Student: Which surface does this nanobody cover on its target, a histidine kinase dimerisation/phosphoacceptor domain-containing protein from Alteromonadaceae?

Target: MTDEKLAVIAKWVHDARKPLNRISMQAELVKMALNGDIPVEKAQEALDKIIVSTKDCSHALTEMMDELASGTAE

Starting nanobody: QVQLVETGGGLVQPGGSLRLSCAASGFSIEDNLNGWARQVPGKGLEWVSYIDLDGDTWYQDSVKGRFTISRDNAKSTVYLQMNSLKPEDTAVYYCATLIWSDEAGRYTPSWGQGTQVTVSS

In silico complex, binder last:
């Protein structure tokens, strides 16, 4: 496996993992708000950010598929 | 390994200012939620402020307008600037970061050892 191929794969992993990590951290904020540790409106804000992060993950997966179809990932 | 070390506490008169620092190692502070909590004598632990991955901040009502959370990625440090301090702010202050725990299968708080802030005349 070439260094160029590894760099492409690493970018794909990073682009997908970043929004997944955001979802997980924002979910912890929702749990804190439900426990009464922070205001409930922060749960709503965290849920909105979770929704945006799912779109970011879907976009990252689409870009990966587009790059594979164009042959740039090889 | 994750480490959080608080500094900057001390004795200060009412109306004074202190800046707490939380030196972080073993992770990237920019990619994690960072915050401060305090243990007021005779009371439970309460959250004071946090800054999330987007840089959005939250402050407890009792400190809003007086305290400012910030971070410096180059120094791997999270700050709490505390102005217009009141005796009611006397507490042990802990910095915290949500860190992924393989054992728990989720993000959990990792805590420093705390720094004492005493506001007294």

Tutor: It covers a mostly helical face, where the target's nonpolar M25, L29, M32 and loop residue I38 lie among charged R22, E28, K42 and K49. Numbering is sequential along each chain, with no antibody scheme. All structures and effects here come from a computer model's assessment of the interface, not from measurement.

Student: Each variant builds on the parent, the best design so far. What happens with L53->D/W58->E/R106->W in the binder?

Tutor: Computed binding goes down sharply, and the model cannot place the binder reliably. In the parent's CDR2, L53 lies against target R22 and M25, and W58 against I38, P39 and K42. In CDR3, R106 pairs with target E28. Losing the ring or that charge pair could be costly, but the substitutions cannot be judged separately.

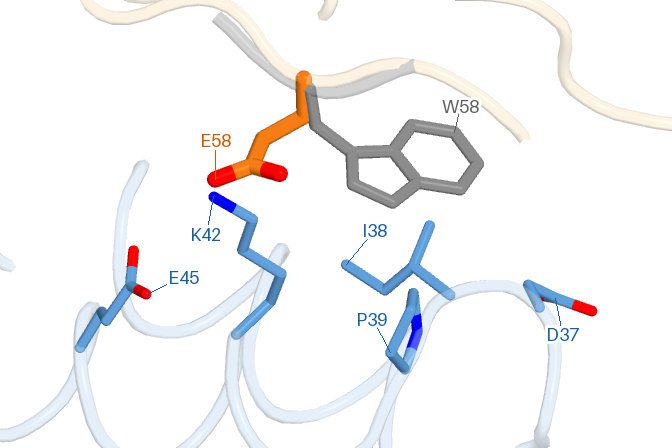
W58->E overlaid on the parent's pose near target I38, P39 and K42, with the old side chain gray, the new one orange and target residues blue. These views use one predicted model apiece and draw its polar contacts as dashes; the description keeps to bonds found in a majority of the models.

Student: What about D31->I/L33->Y/Y50->M?

Tutor: The calculation strongly disfavors it, leaving the pose uncertain. The binder's D31 in CDR1 only grazes target M25, but L33 and CDR2's Y50 both rest on L29, and Y50 also reaches I38. Reshaping both may spoil the fit over this nonpolar patch.

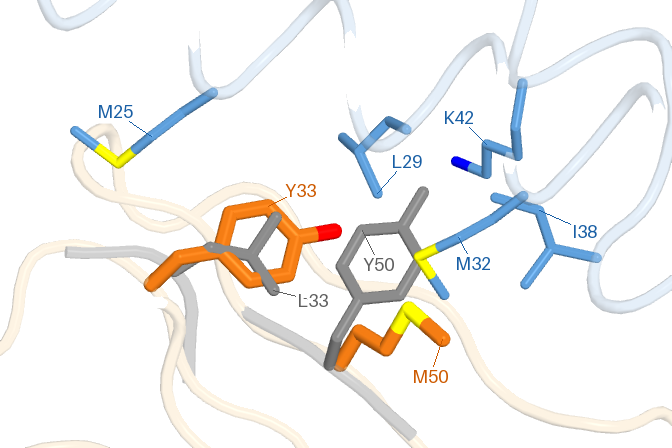
L33->Y and Y50->M overlaid on the parent's pose near target L29 and I38.

Student: And L53->K?

Tutor: Predicted binding is weaker, and no dependable pose emerges. Leucine contacts target R22 and M25, so lysine would bring a positive charge near an arginine. Repulsion is a reasonable inference.

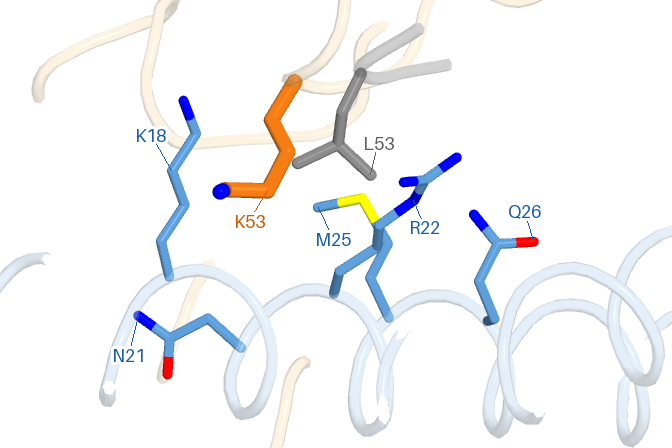
L53->K near target R22 and M25.

Student: How does L33->T/T57->S/Y107->N fare?

Tutor: It is predicted to be damaging, and the binder's placement is unclear. Y107 in CDR3 hydrogen-bonds to target N21 and covers S24, M25 and E28, while T57 in CDR2 only brushes K42. Smaller side chains at 107 and 33 probably cover less of the target.

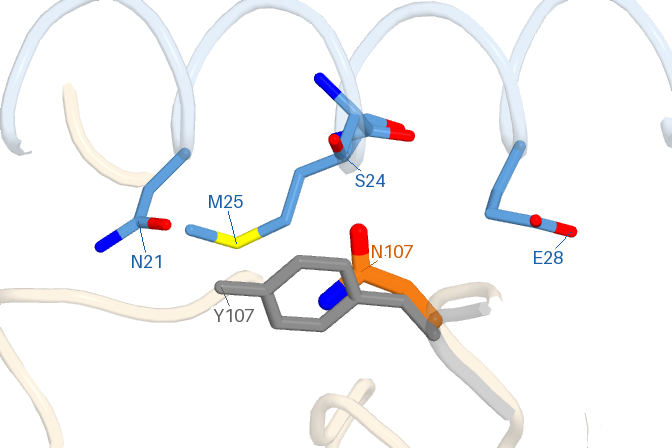
Y107->N overlaid on the parent's pose near target N21, S24, M25 and E28.

Student: What does L53->D do alone?

Tutor: Computed binding goes up, and this becomes the parent. Aspartate keeps leucine's contacts with target R22 and M25 and adds a salt bridge to R22, while binder Y107 gains packing against N21. Charge pairing would explain both this and the lysine result. It also suggests that the first variant's loss involves its other substitutions.

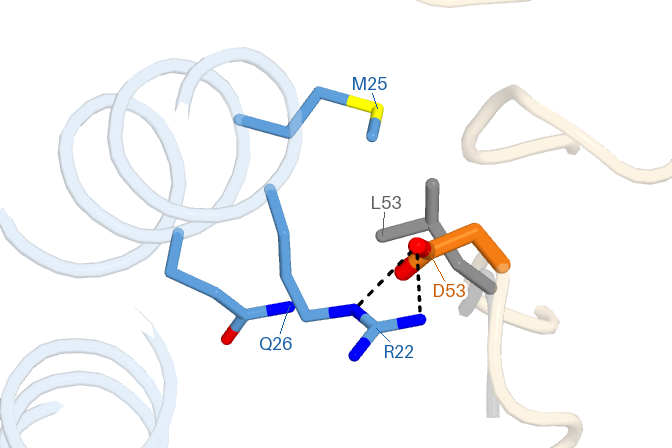
L53->D beside target R22, M25 and Q26.

Student: From that parent, what about Y50->L/D52->M/D53->S?

Tutor: Predicted binding is much weaker, without a trustworthy pose. CDR2 gives up the ring over target L29 and I38, the D52 salt bridge to K49 and the D53 salt bridge to R22. Any of these losses could contribute.

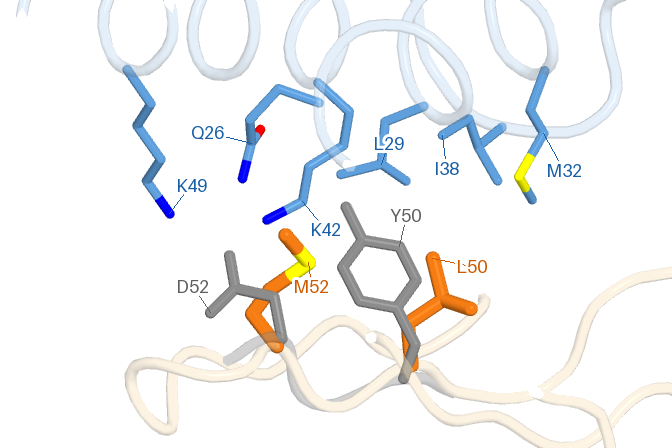
Y50->L and D52->M near target L29, I38 and K49.

Student: And D53->N?

Tutor: The calculation disfavors it. Asparagine still touches target M25 but loses both the packing and the salt bridge with R22. Because it is nearly aspartate's size and shape, the comparison points to the negative charge as the useful feature.

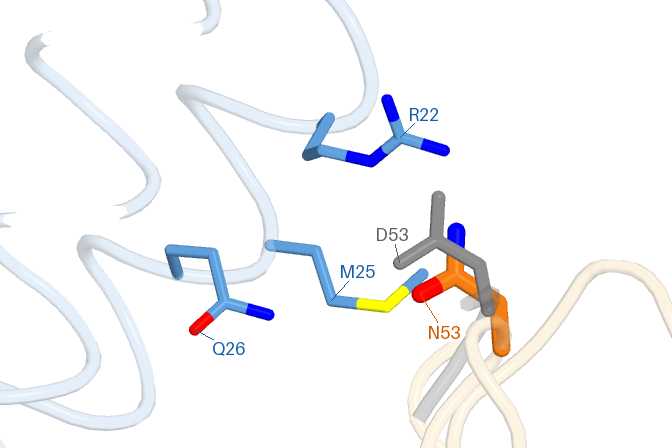
D53->N beside target R22 and M25.

Student: What comes of D53->L/I99->V/T108->V?

Tutor: Computed binding goes down. Leucine lies against target R22 and M25 again, with no salt bridge. The CDR3 positions 99 and 108 make no lasting target contact before or after, though binder L98 gains one with E28. The missing charge fits the earlier comparisons, but the valines could also matter.

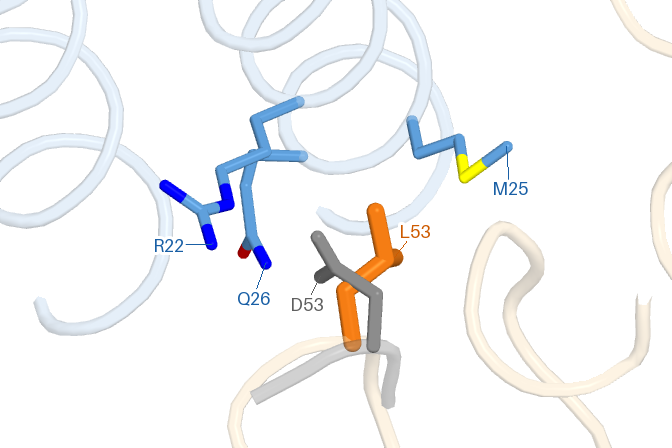
D53->L beside target R22 and M25.

Student: How about T57->I?

Tutor: It is predicted to be tolerated, with essentially no change, so the parent stays. Threonine only skims target K42, and isoleucine makes no persistent contact. This position seems to contribute little.

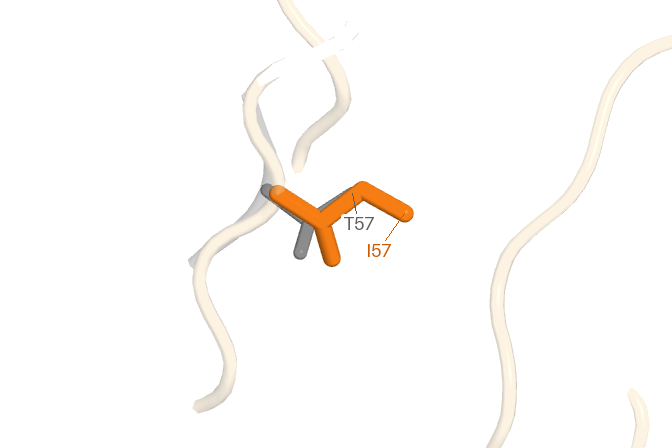
T57->I, with no target residue close enough to be drawn.

Student: And Y50->E?

Tutor: Predicted binding is far weaker, and the model settles on no convincing arrangement. Tyrosine covers target L29 and I38. Glutamate removes that ring and would put a charge against nonpolar side chains, where shedding water is costly. An acid's value evidently depends on its neighbours.

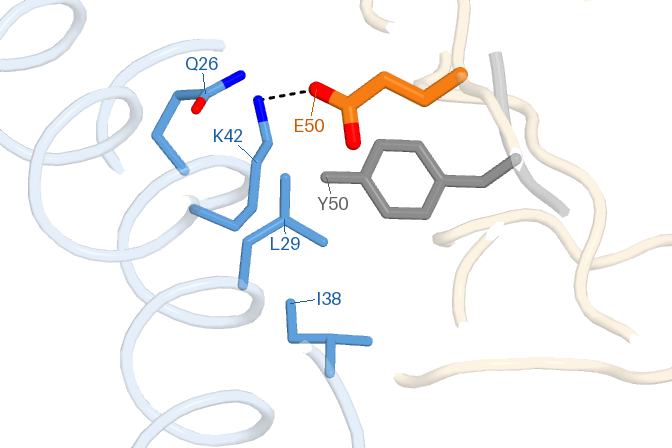
Y50->E near target L29, I38 and K42.

Student: What does Y107->H give?

Tutor: It is predicted to be advantageous and is carried forward. In the parent, tyrosine lies against target N21, S24 and M25. Histidine keeps those contacts and adds hydrogen bonds to N21 and S24. A smaller ring with polar nitrogens seems to suit this partly polar stretch of helix.

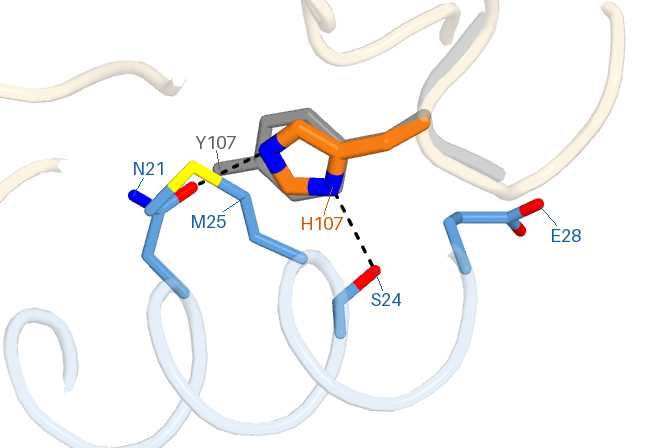
Y107->H beside target N21, S24 and M25.

Student: With D53 and H107 in place, what about L33->W/D53->A/W58->S?

Tutor: Computed binding drops steeply. W33 still meets target L29, but A53 touches R22 and M25 without a salt bridge. S58 hydrogen-bonds to K42 in place of tryptophan's broad contact with I38, P39 and K42. Elsewhere, binder D31, W47 and D52 gain contacts with target K18, I38 and Q26, respectively, which apparently cannot make up for the losses.

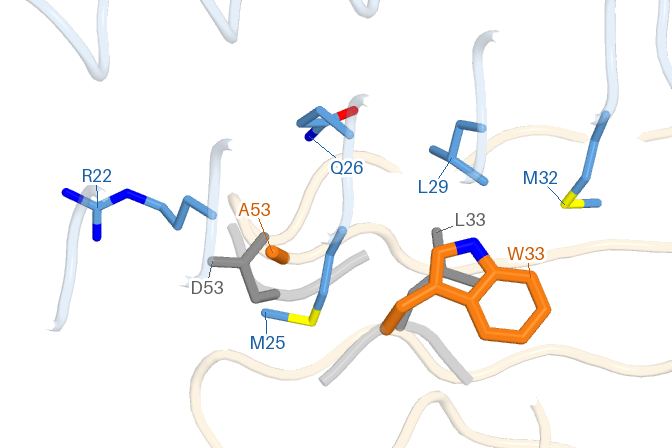
D53->A and L33->W near target R22, M25 and L29.

Student: And Y50->D/D54->N/T57->S?

Tutor: This variant is disfavored by the calculation. D50 forms a salt bridge with target K42 but gives up L29 and I38. In the same loop, N54 trades a salt bridge to K49 for a hydrogen bond to R22, and S57 has no steady contact. Binder W58 loses I38, while framework W47 picks up L29 and I38, and L33 picks up M25. Losing the tyrosine is a plausible cause, though it is not isolated here.

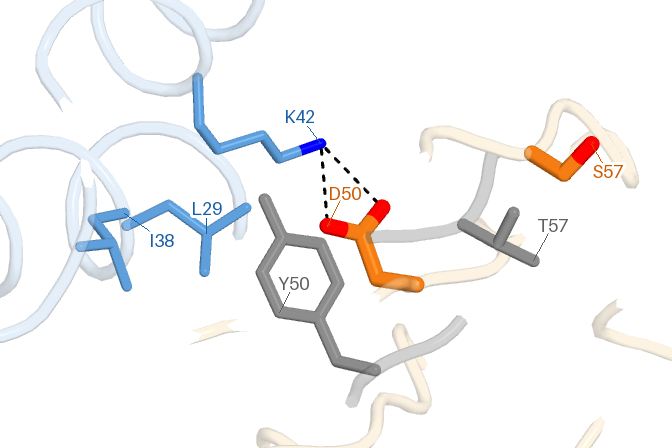
Y50->D and T57->S with target L29, I38 and K42.

Student: What happens with N32->V/L33->R/T57->A?

Tutor: It is predicted to be very damaging, and the pose is unresolved. Binder N32 and T57 only graze target M25 and K42, whereas L33 sits on L29. Arginine would bring a charge onto that nonpolar spot, making it the likeliest cause.

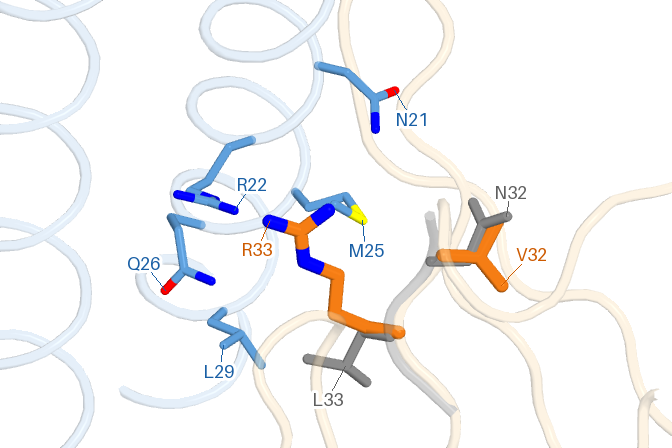
L33->R and N32->V overlaid on the parent's pose near target M25 and L29.

Student: And L33->F?

Tutor: Computed binding is about level, so the parent is kept. Phenylalanine rests on target L29 as leucine does. Binder D52 and D53 gain hydrogen bonds to Q26, and D54 gains a salt bridge to R22, yet these extra contacts bring no clear predicted benefit.

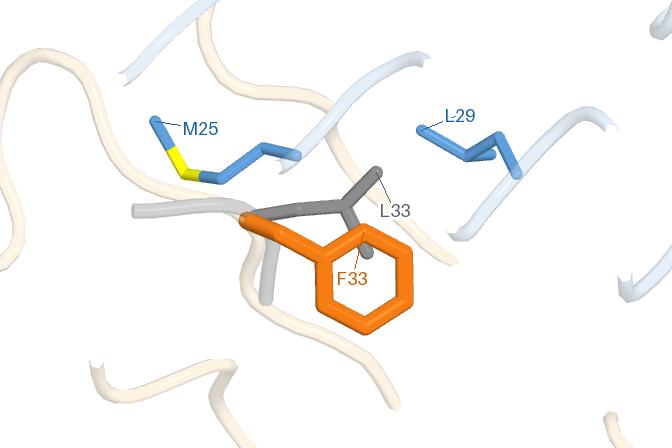
L33->F beside target M25 and L29.

Student: How does D31->E/D56->G/L98->A turn out?

Tutor: Predicted binding is much weaker, with no secure placement. In the parent, D31 has a backbone hydrogen bond to target N21, D56 in CDR2 pairs with K49, and L98 lightly touches M25 and E28. Glycine removes that charge pair and may loosen the loop, but its share of the loss is unknown.

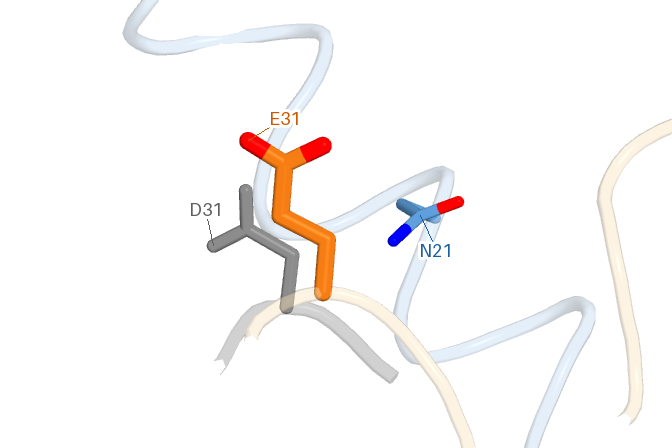
D31->E near target N21.

Student: What about L33->F/D54->H/P109->E?

Tutor: The calculation favors it, making it the new parent. F33 stays on target L29, and H54 exchanges a salt bridge to K49 for packing against R22 and K49. E109 in CDR3, like the proline, has no steady target contact. Binder D31 gains a salt bridge to K18, and D52 and D53 hydrogen-bond to Q26. Since L33->F alone is neutral, the gain probably involves H54, E109 or the combination.

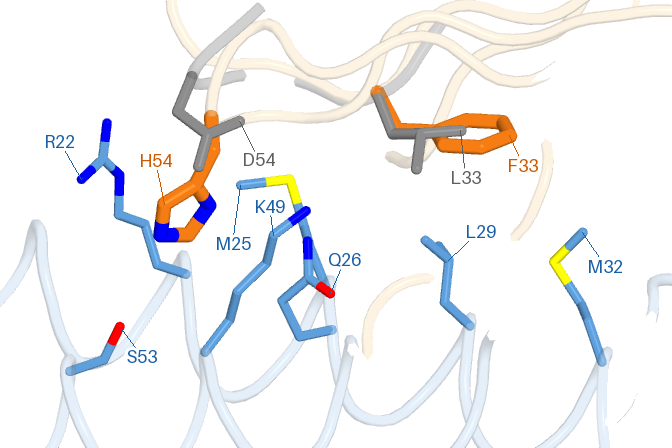
D54->H and L33->F near target R22, Q26, L29 and K49.

Student: And W100->H?

Tutor: Computed binding goes down a long way. This CDR3 tryptophan rests on target S24, whereas histidine hydrogen-bonds to N21 and contacts M25. Binder D102 gains hydrogen bonds to R17 and N21, and H54 reaches Q26. However, the salt bridges from D53 to R22 and from R106 to E28 disappear, though R106 also leaves the like-charged K31. The binder appears to shift at the expense of those pairings.

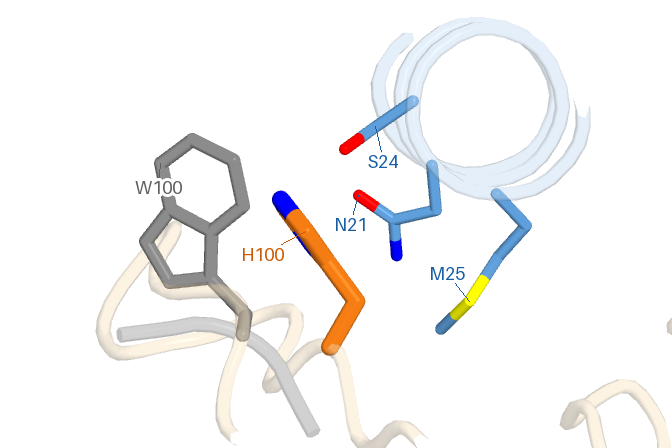
W100->H near target N21, S24 and M25.

Student: Which design comes out best overall?

Tutor: The one carrying L33->F/L53->D/D54->H/Y107->H/P109->E. Its predicted binding is far stronger than the starting design's, although confidence in the modelled interface is only moderate.

Final nanobody: QVQLVETGGGLVQPGGSLRLSCAASGFSIEDNFNGWARQVPGKGLEWVSYIDDHGDTWYQDSVKGRFTISRDNAKSTVYLQMNSLKPEDTAVYYCATLIWSDEAGRHTESWGQGTQVTVSS

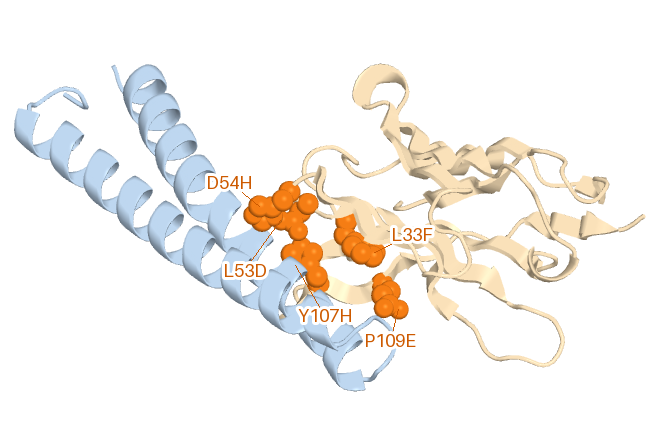
The whole final complex, with the target pale blue, the binder pale orange and side chains that differ from the start as orange spheres.

Student: So what does this target want from a binder?

Tutor: The predictions favor nonpolar cover of its hydrophobic patch, with matched polar groups around it. Binder Y50 covers target L29 and I38, and leucine or phenylalanine serves at 33. W47 and W58 extend the cover to M32 and P39, though neither is varied alone.

The clearest polar preferences are aspartate at 53, facing target R22, and histidine at 107, facing N21 and S24. The best design also keeps D52 and D56 on target K49, D31 on K18 and R106 on E28, with H54 against R22 and K49, though their individual worth is less certain. Binder position 57 tolerates isoleucine.

The predictions argue against a positive or neutral side chain at 53, an acid in place of Y50, histidine in place of W100 and, more tentatively, a charge at 33. New contacts are not favored when they cost the packing on L29 and I38 or the salt bridge to R22.